# Reading a minibinder's interface with a TonB C-terminal domain

The surface this binder covers, on a TonB C-terminal domain-containing protein from Gammaproteobacteria, comprises an exposed strand, the helix beside it, and neighboring strands and loops. The 76-residue binder lays its own strand along that exposed edge and flanks it with helices.

Target: MLERTQRPRRKFISASTKEYKYASYMDAWRRKVERVGNLNYPKEAKRLNLSGSLRLDVALNKDGTINEITLRKSSGEKLLDDAAIKIVELAAPFSPFPENIENQVDVLHILRTWQFINNRSFR

Starting binder: MSEKLKKYLEVLKTFSKEDLESLLEAIRKYLKSSGGEVFFVDVPEELLDILDFFRKSGEEDKKAIIEELEKLIKEK

Predicted complex (target, then binder):
């Protein structure tokens, strides 16, 4: 019991998360990251016509700063994996936790699947 | 049909309608793309290998994957 009170309260959320407060926070997070990512799409990946999907675990502190970024599943392309991490770093800091999350969670893990696409359909 | 394609088509049968719809949506976004884009998808981690295979496969295999997805979604 005492050991648990000395460790951060971690909550893991994903696309399947239905509870409104987490889904709402994650949607705002998603919109910011997608915007930053599309403004900063990796030029070399575009030049090389690279596409890929990856899964990233972005852990946030209560103040919206990055706690940790973990690559859960690689795209198979280091350029894309590194780009996803850099995009998150560029988008940080995120919004502080609202009170109804802040009271329960010290570190919020957002697990999402990213897709980078560059299709040469007309070339 | 390659053994890898046959294996993937069998794997699709084990997933929910919602998961298959998410995969099909990711595939359609890929096919519509005309320039570099990044976005989030709701594809389960277990299906990401199939998405990667789709992007690297030829037109015949791409068609087979789409047809099986559409068939399974209609059946479920």
């Amino acid at each position: 019991m005492l050991e648990r009170t000395q460790r951060p309260r971690r909550k893991f959320i994903s696309a399947s998360t239905k509870e409104y407060k987490y889904a709402s926070y994650m949607d705002a997070w998603r919109r910011k990251v997608e915007r930053v990512g599309n403004l900063n799409y990796p030029k070399e990946a575009k030049r090389l016509n690279l596409s890929g999907s990856l899964r990233l675990d972005v852990a946030l502190n209560k103040d919206g700063t990055i706690n940790e970024i973990t690559l859960r599943k690689s795209s198979g392309e280091k350029l894309l994996d590194d780009a996803a991490i850099k995009i998150v770093e560029l988008a940080a800091p995120f919004s502080p936790f609202p009170e109804n999350i802040e009271n329960q969670v010290d570190v919020l893990h957002i697990l999402r699947t990213w897709q980078f696409i560059n299709n040469r359909s007309f070339r | 049909m390659s053994e890898k394609l046959k294996k993937y088509l069998e794997v699709l049968k084990t997933f929910s309608k919602e998961d298959l719809e998410s995969l099909l949506e990711a595939i359609r976004k890929y096919l519509k793309s005309s320039g570099g884009e990044v976005f989030f998808v709701d594809v389960p981690e277990e299906l990401l290998d199939i998405l990667d295979f789709f992007r690297k496969s030829g037109e015949e295999d791409k068609k087979a994957i789409i047809e099986e997805l559409e068939k399974l979604i209609k059946e479920k």

All structures and binding effects here are a model's predictions, presumably reasonable but never measured. Each step makes substitutions in the binder and is compared with the working design, the best so far.

## The binder's strand and flanking helices

Problem 1. Binder F39 pairs its backbone with target Q115 and lies against target E34, Q115 and I117. Would F39E be predicted to lose grip?

Solution. No, its predicted grip stays about the same. Glutamate keeps the backbone pairing and the I117 contact, so the ring seems dispensable. F39 stays.

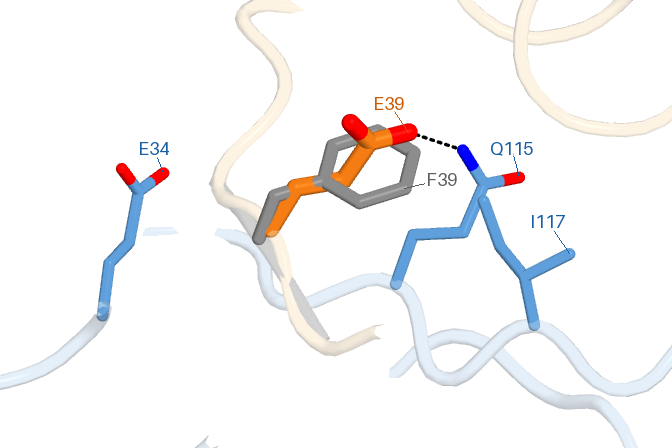
F39E beside target E34, Q115 and I117, with the old side chain gray, the new one orange and target residues blue, as in every close-up. Dashes in these pictures mark polar contacts in a single prediction; the text goes by what most predictions agree on, which may be fewer bonds.

Problem 2. Binder L31 grazes target N119, while binder E45 meets target K73 and forms a salt bridge with target R55. Is L31P/E45D predicted to be a stronger binder or a weaker one?

Solution. A weaker one, in the model. Proline reaches target I117 and N119, and the shorter aspartate keeps the bridge but loses K73. Lost reach or a proline-strained helix could be responsible, and neither substitution is kept.

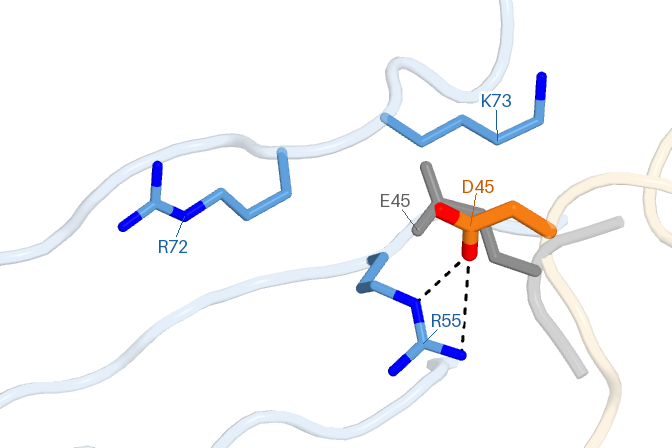
E45D with target R55, R72 and K73.

Problem 3. Binder R55 rests on target S51 and G52 and hydrogen-bonds to target S53. True or false: R55Q strengthens predicted binding.

Solution. False; predicted binding weakens. Glutamine only brushes these residues and loses the hydrogen bond, suggesting that arginine's length matters.

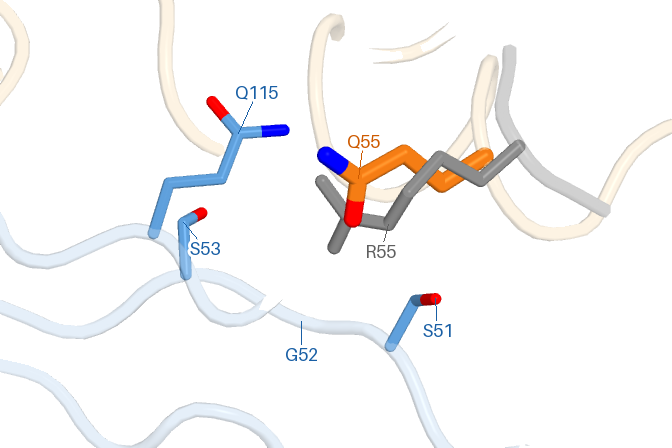
R55Q with target S51, G52, S53 and Q115.

Problem 4. Binder D42 touches target A15 and forms a salt bridge with target R112. After D42S, how well should the design bind?

Solution. Probably about as well as before. The pose shifts, and serine hydrogen-bonds to target R112 and the T113 backbone, perhaps offsetting the lost bridge. D42 remains.

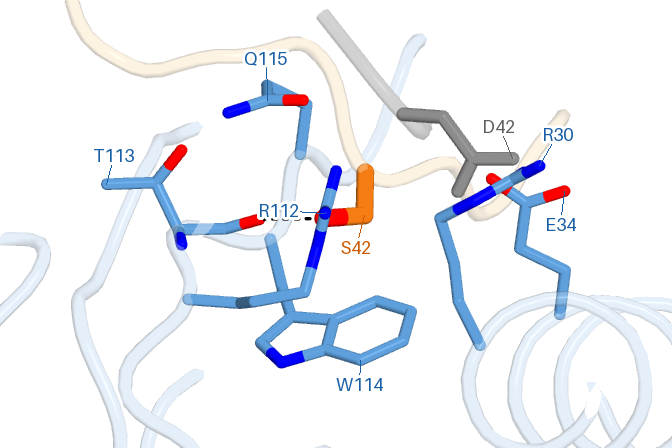
D42S near target R30, E34, R112, T113 and W114, with the old binder laid onto the new pose.

Problem 5. Binder F40 nestles among target W29, R30, V33, E34, R112 and W114. Does F40R leave the target bound more firmly in the model?

Solution. No, far less firmly, and the model cannot place the binder reliably. A positive charge likely suits neither the pocket's nonpolar lining nor its arginines.

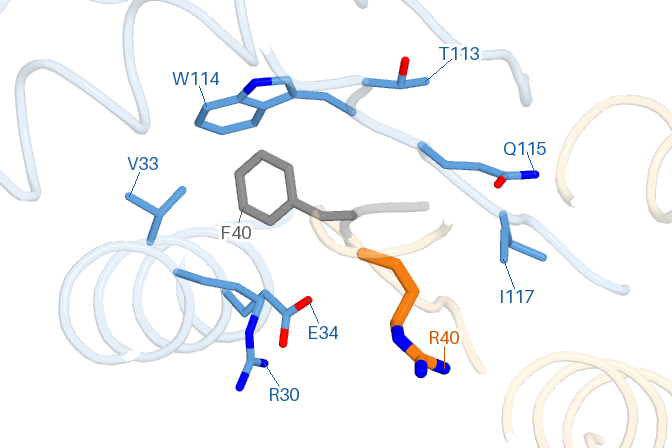
F40R with target R30, V33, E34 and W114.

Problem 6. Binder Y30 lies against target I117 and N119, with a backbone hydrogen bond to the latter. Would Y30K help or hurt the predicted interaction?

Solution. It is predicted to hurt badly. Lysine keeps the hydrogen bond and I117 but no longer presses against N119. A slender chain probably replaces a broad ring poorly here.

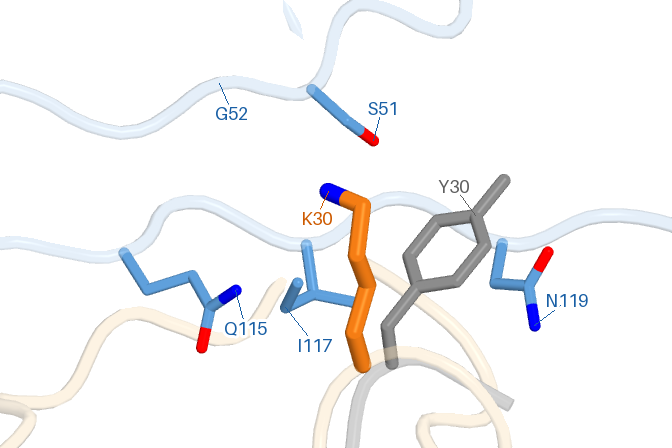
Y30K with target S51, I117 and N119.

## The two ends of the binder's strand

Problem 7. Binder G36, in the loop entering the strand, only skims target N38, Y41, K46, I117 and N118. Would G36P be expected to lose grip?

Solution. No, its predicted grip tightens. Proline settles against target Y41, K46 and N118, and binder V43 gains a backbone hydrogen bond to target T113. The ring plausibly fills space while stiffening the loop. G36P joins the working design.

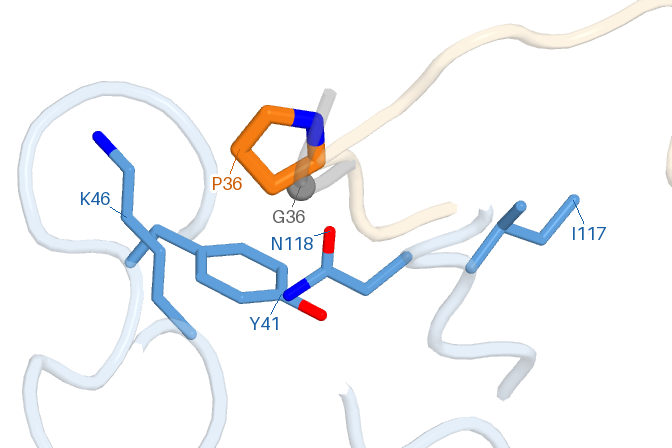
G36P with target Y41, K46, I117 and N118.

Problem 8. Binder V41, just past the strand, pairs its backbone with target T113 and touches T113 and Q115. Which better describes V41S, a stronger predicted binder or a weaker one?

Solution. A stronger one, by prediction. Serine preserves the pairing and adds a hydrogen bond to target Q115, whose amide likely prefers a small hydroxyl neighbor to valine's methyl groups. V41S is carried forward.

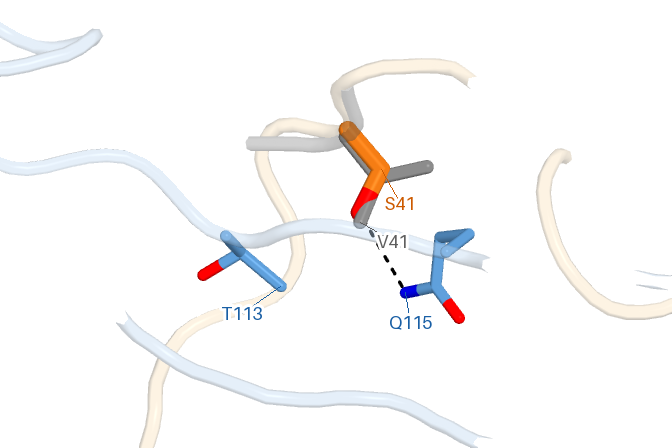
V41S with target T113 and Q115.

Problem 9. Binder E37 pairs with and leans on target I117, and binder S41 hydrogen-bonds to target Q115. True or false: E37G/S41T improves modelled binding.

Solution. False; modelled binding gets much weaker. The backbone pairing survives, but glycine has no side chain to cover I117, and threonine trades Q115 for contact with target T113. Either loss could explain the drop.

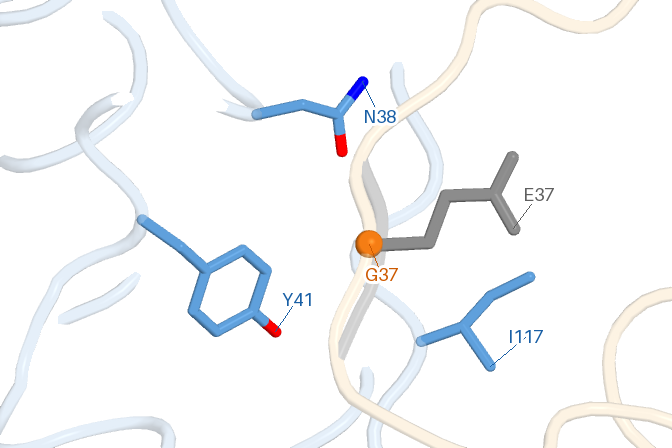
E37G with target N38, Y41 and I117.

## The helix faces and the strand's side chains

Problem 10. Binder L31 grazes target N119, and binder L48 sits against target S53, K73 and T113. After L31W/L48F, how well should the design bind?

Solution. Probably far less well. Tryptophan still hardly reaches the target. Phenylalanine adds target L54, but binder D49 loses its salt bridge to target K73. Added bulk at either position may disturb the fit.

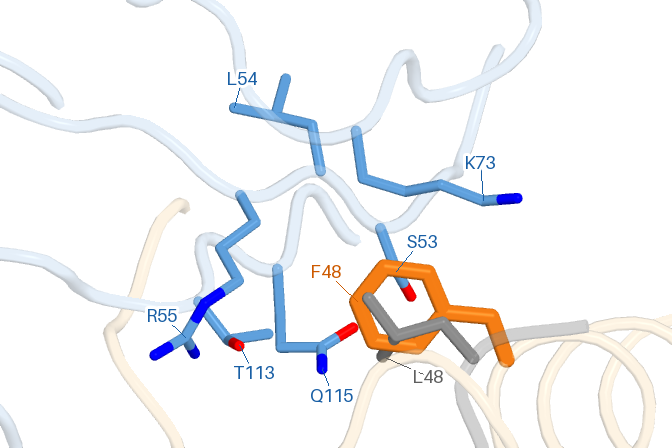
L48F with target S53, L54, K73 and T113.

Problem 11. Binder E37 lies along target I117, and binder F40 fills the pocket by target W29 and W114. Does E37Y/F40Y hold the target more firmly in the model?

Solution. No, much less firmly. Binder Y37 retains I117, while binder Y40 hydrogen-bonds to W114 but stops packing against target E34. Burying a hydroxyl may be costly, though Y37 could also be responsible.

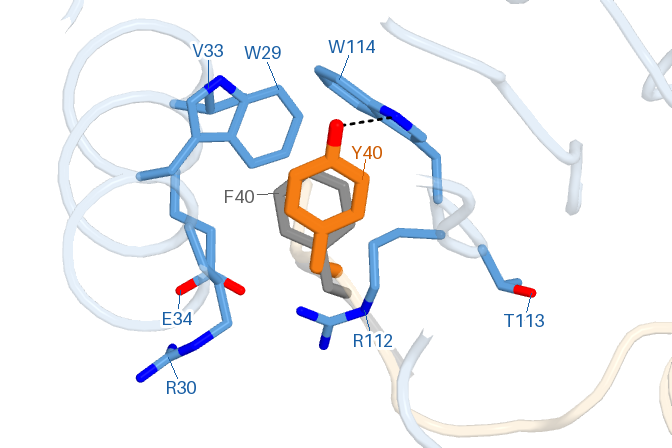
F40Y with target W29, R30, V33, E34, R112 and W114.

Problem 12. Binder K29 and K32 make only glancing contact with target I117 and F122, respectively. Would K29E/K32R help or hurt predicted binding?

Solution. The prediction is that it hurts. Glutamate still skims I117, and arginine finds no lasting partner. Such small contact changes do not explain the result.

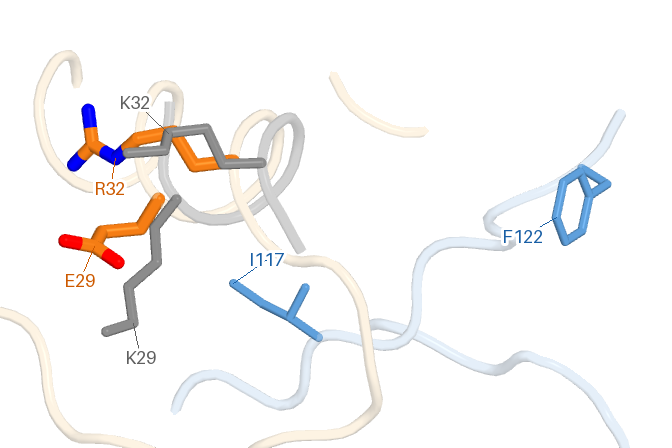
K29E/K32R with target I117 and F122.

Problem 13. Binder S34 has no stable target contact, and binder F39 now lies against target Q115 and I117. Would S34T/F39Y be predicted to lose grip?

Solution. No, its predicted grip tightens, and both substitutions enter the working design. Threonine also stays clear of the target, and tyrosine keeps the same partners. The contacts offer no explanation, and neither substitution can be credited alone.

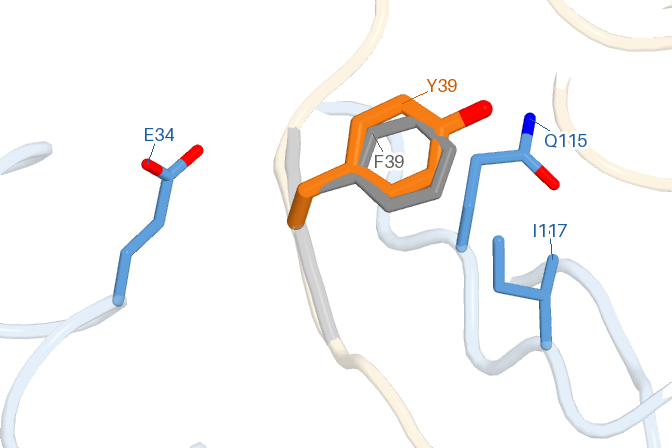
F39Y with target E34, Q115 and I117.

Problem 14. Binder F40 still occupies the pocket lined by target W29, V33 and W114. Is F40L a stronger predicted binder or a weaker one?

Solution. A weaker one, as modelled. Leucine touches the same residues and adds a backbone hydrogen bond to target R112, but binder P36 loses target N118 and binder V38 stops packing against target N38. Leucine is suitably nonpolar, yet probably fills the pocket less well than a flat ring.

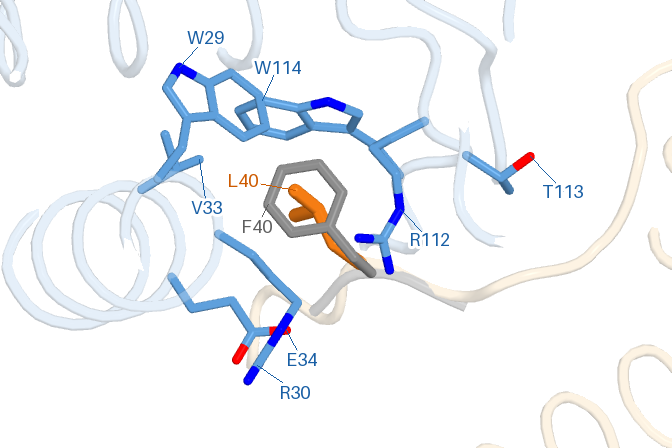
F40L with target W29, R30, V33, E34, R112 and W114.

Problem 15. Binder A26 now only brushes target Q115, and binder T34 has no regular partner. True or false: A26I/T34Q strengthens computed binding.

Solution. False; computed binding weakens. Isoleucine presses against Q115 and glutamine stays unengaged, while binder S33 loses target I117 and binder V43 loses its bond to target T113. Either larger side chain might nudge the binder out of place.

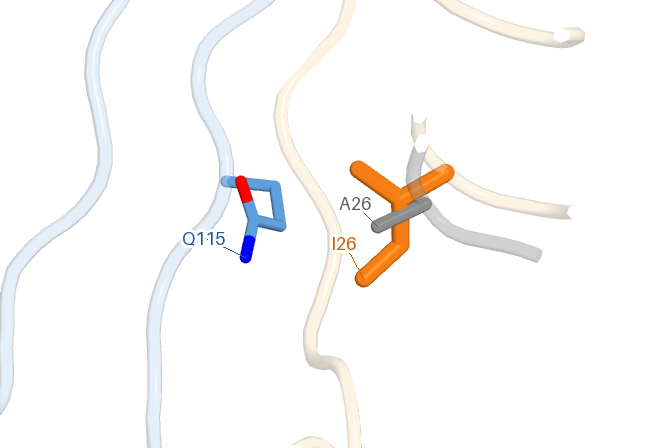
A26I with target Q115.

Problem 16. Binder F40 contacts target V33 and E34 along with the pocket's tryptophans and arginines. After F40Q, how well should the design bind?

Solution. Probably much less well. Glutamine stays in the pocket but no longer packs against V33 or E34, and binder E45 loses its bridge to target R55. Even an uncharged polar side chain seems ill suited here.

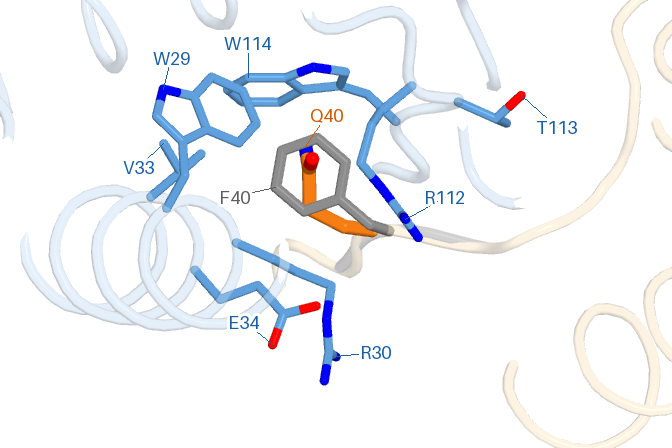
F40Q with target W29, R30, V33, E34, R112 and W114.

Problem 17. Binder D42 touches target A15 and pairs its charge with target R112. Does D42E leave the target bound more firmly in the model?

Solution. No, about as firmly, so D42 stays. Glutamate keeps A15 but loses the salt bridge, which, as with serine, appears expendable.

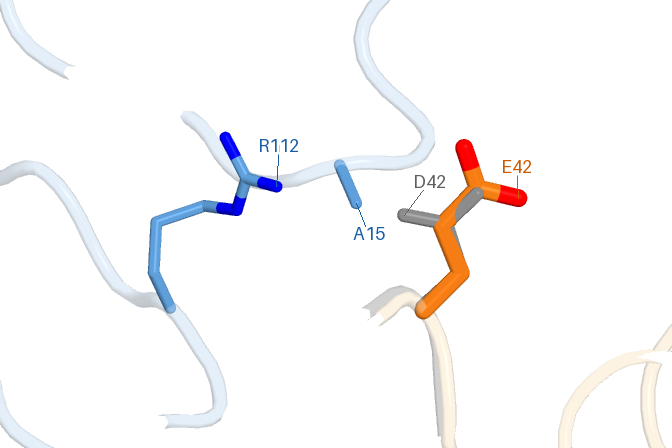
D42E with target A15 and R112.

Problem 18. Binder V38 tucks against target G37, N38, Y41, W114 and F116, and binder S41 hydrogen-bonds to target Q115. Would V38Y/S41Q help or hurt the predicted interaction?

Solution. It is predicted to hurt severely, and no trustworthy pose emerges. Tyrosine may overfill valine's niche, or glutamine may be too long to replace serine.

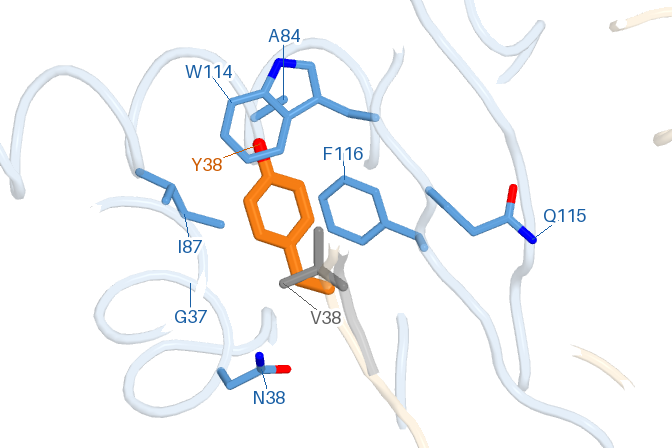
V38Y with target G37, N38, W114 and F116.

## What the predictions favor

The best design comes from step 13 and carries S34T/G36P/F39Y/V41S. It has a confidently modelled interface and is predicted to bind far better than the starting design.

Final binder: MSEKLKKYLEVLKTFSKEDLESLLEAIRKYLKSTGPEVYFSDVPEELLDILDFFRKSGEEDKKAIIEELEKLIKEK

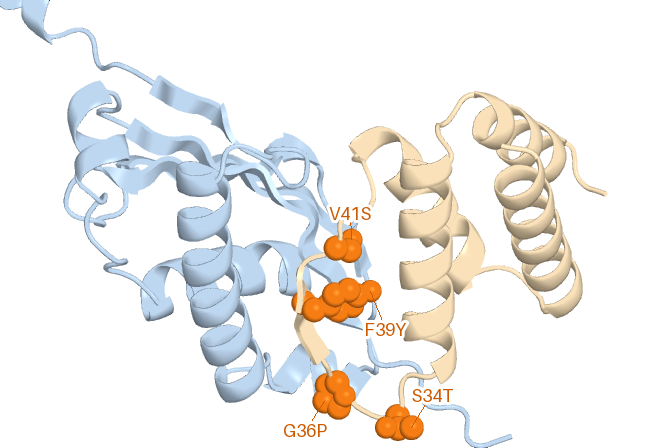
The final complex, with the target pale blue, the binder pale orange and side chains that differ from the start as orange spheres.

The predictions favor a binder strand paired with target T113, Q115 and I117. Binder position 40 anchors it in the pocket by target W29, V33 and W114, where phenylalanine outperforms leucine and, by a wide margin, glutamine or arginine. At the strand's ends, they favor proline at binder 36 against target Y41, and serine at binder 41 to hydrogen-bond with target Q115.

On the flanks, binder Y30 supplies a ring over target I117 and N119, and binder R55 the reach to target S53. Binder positions 39 and 42 are more forgiving. Binder E37, V38, E45 and L48 look worth keeping, though each is changed only alongside another substitution. Avoid charged or polar side chains at binder 40, avoid trimming binder Y30 or R55, and be wary of extra bulk at binder 38 and 48.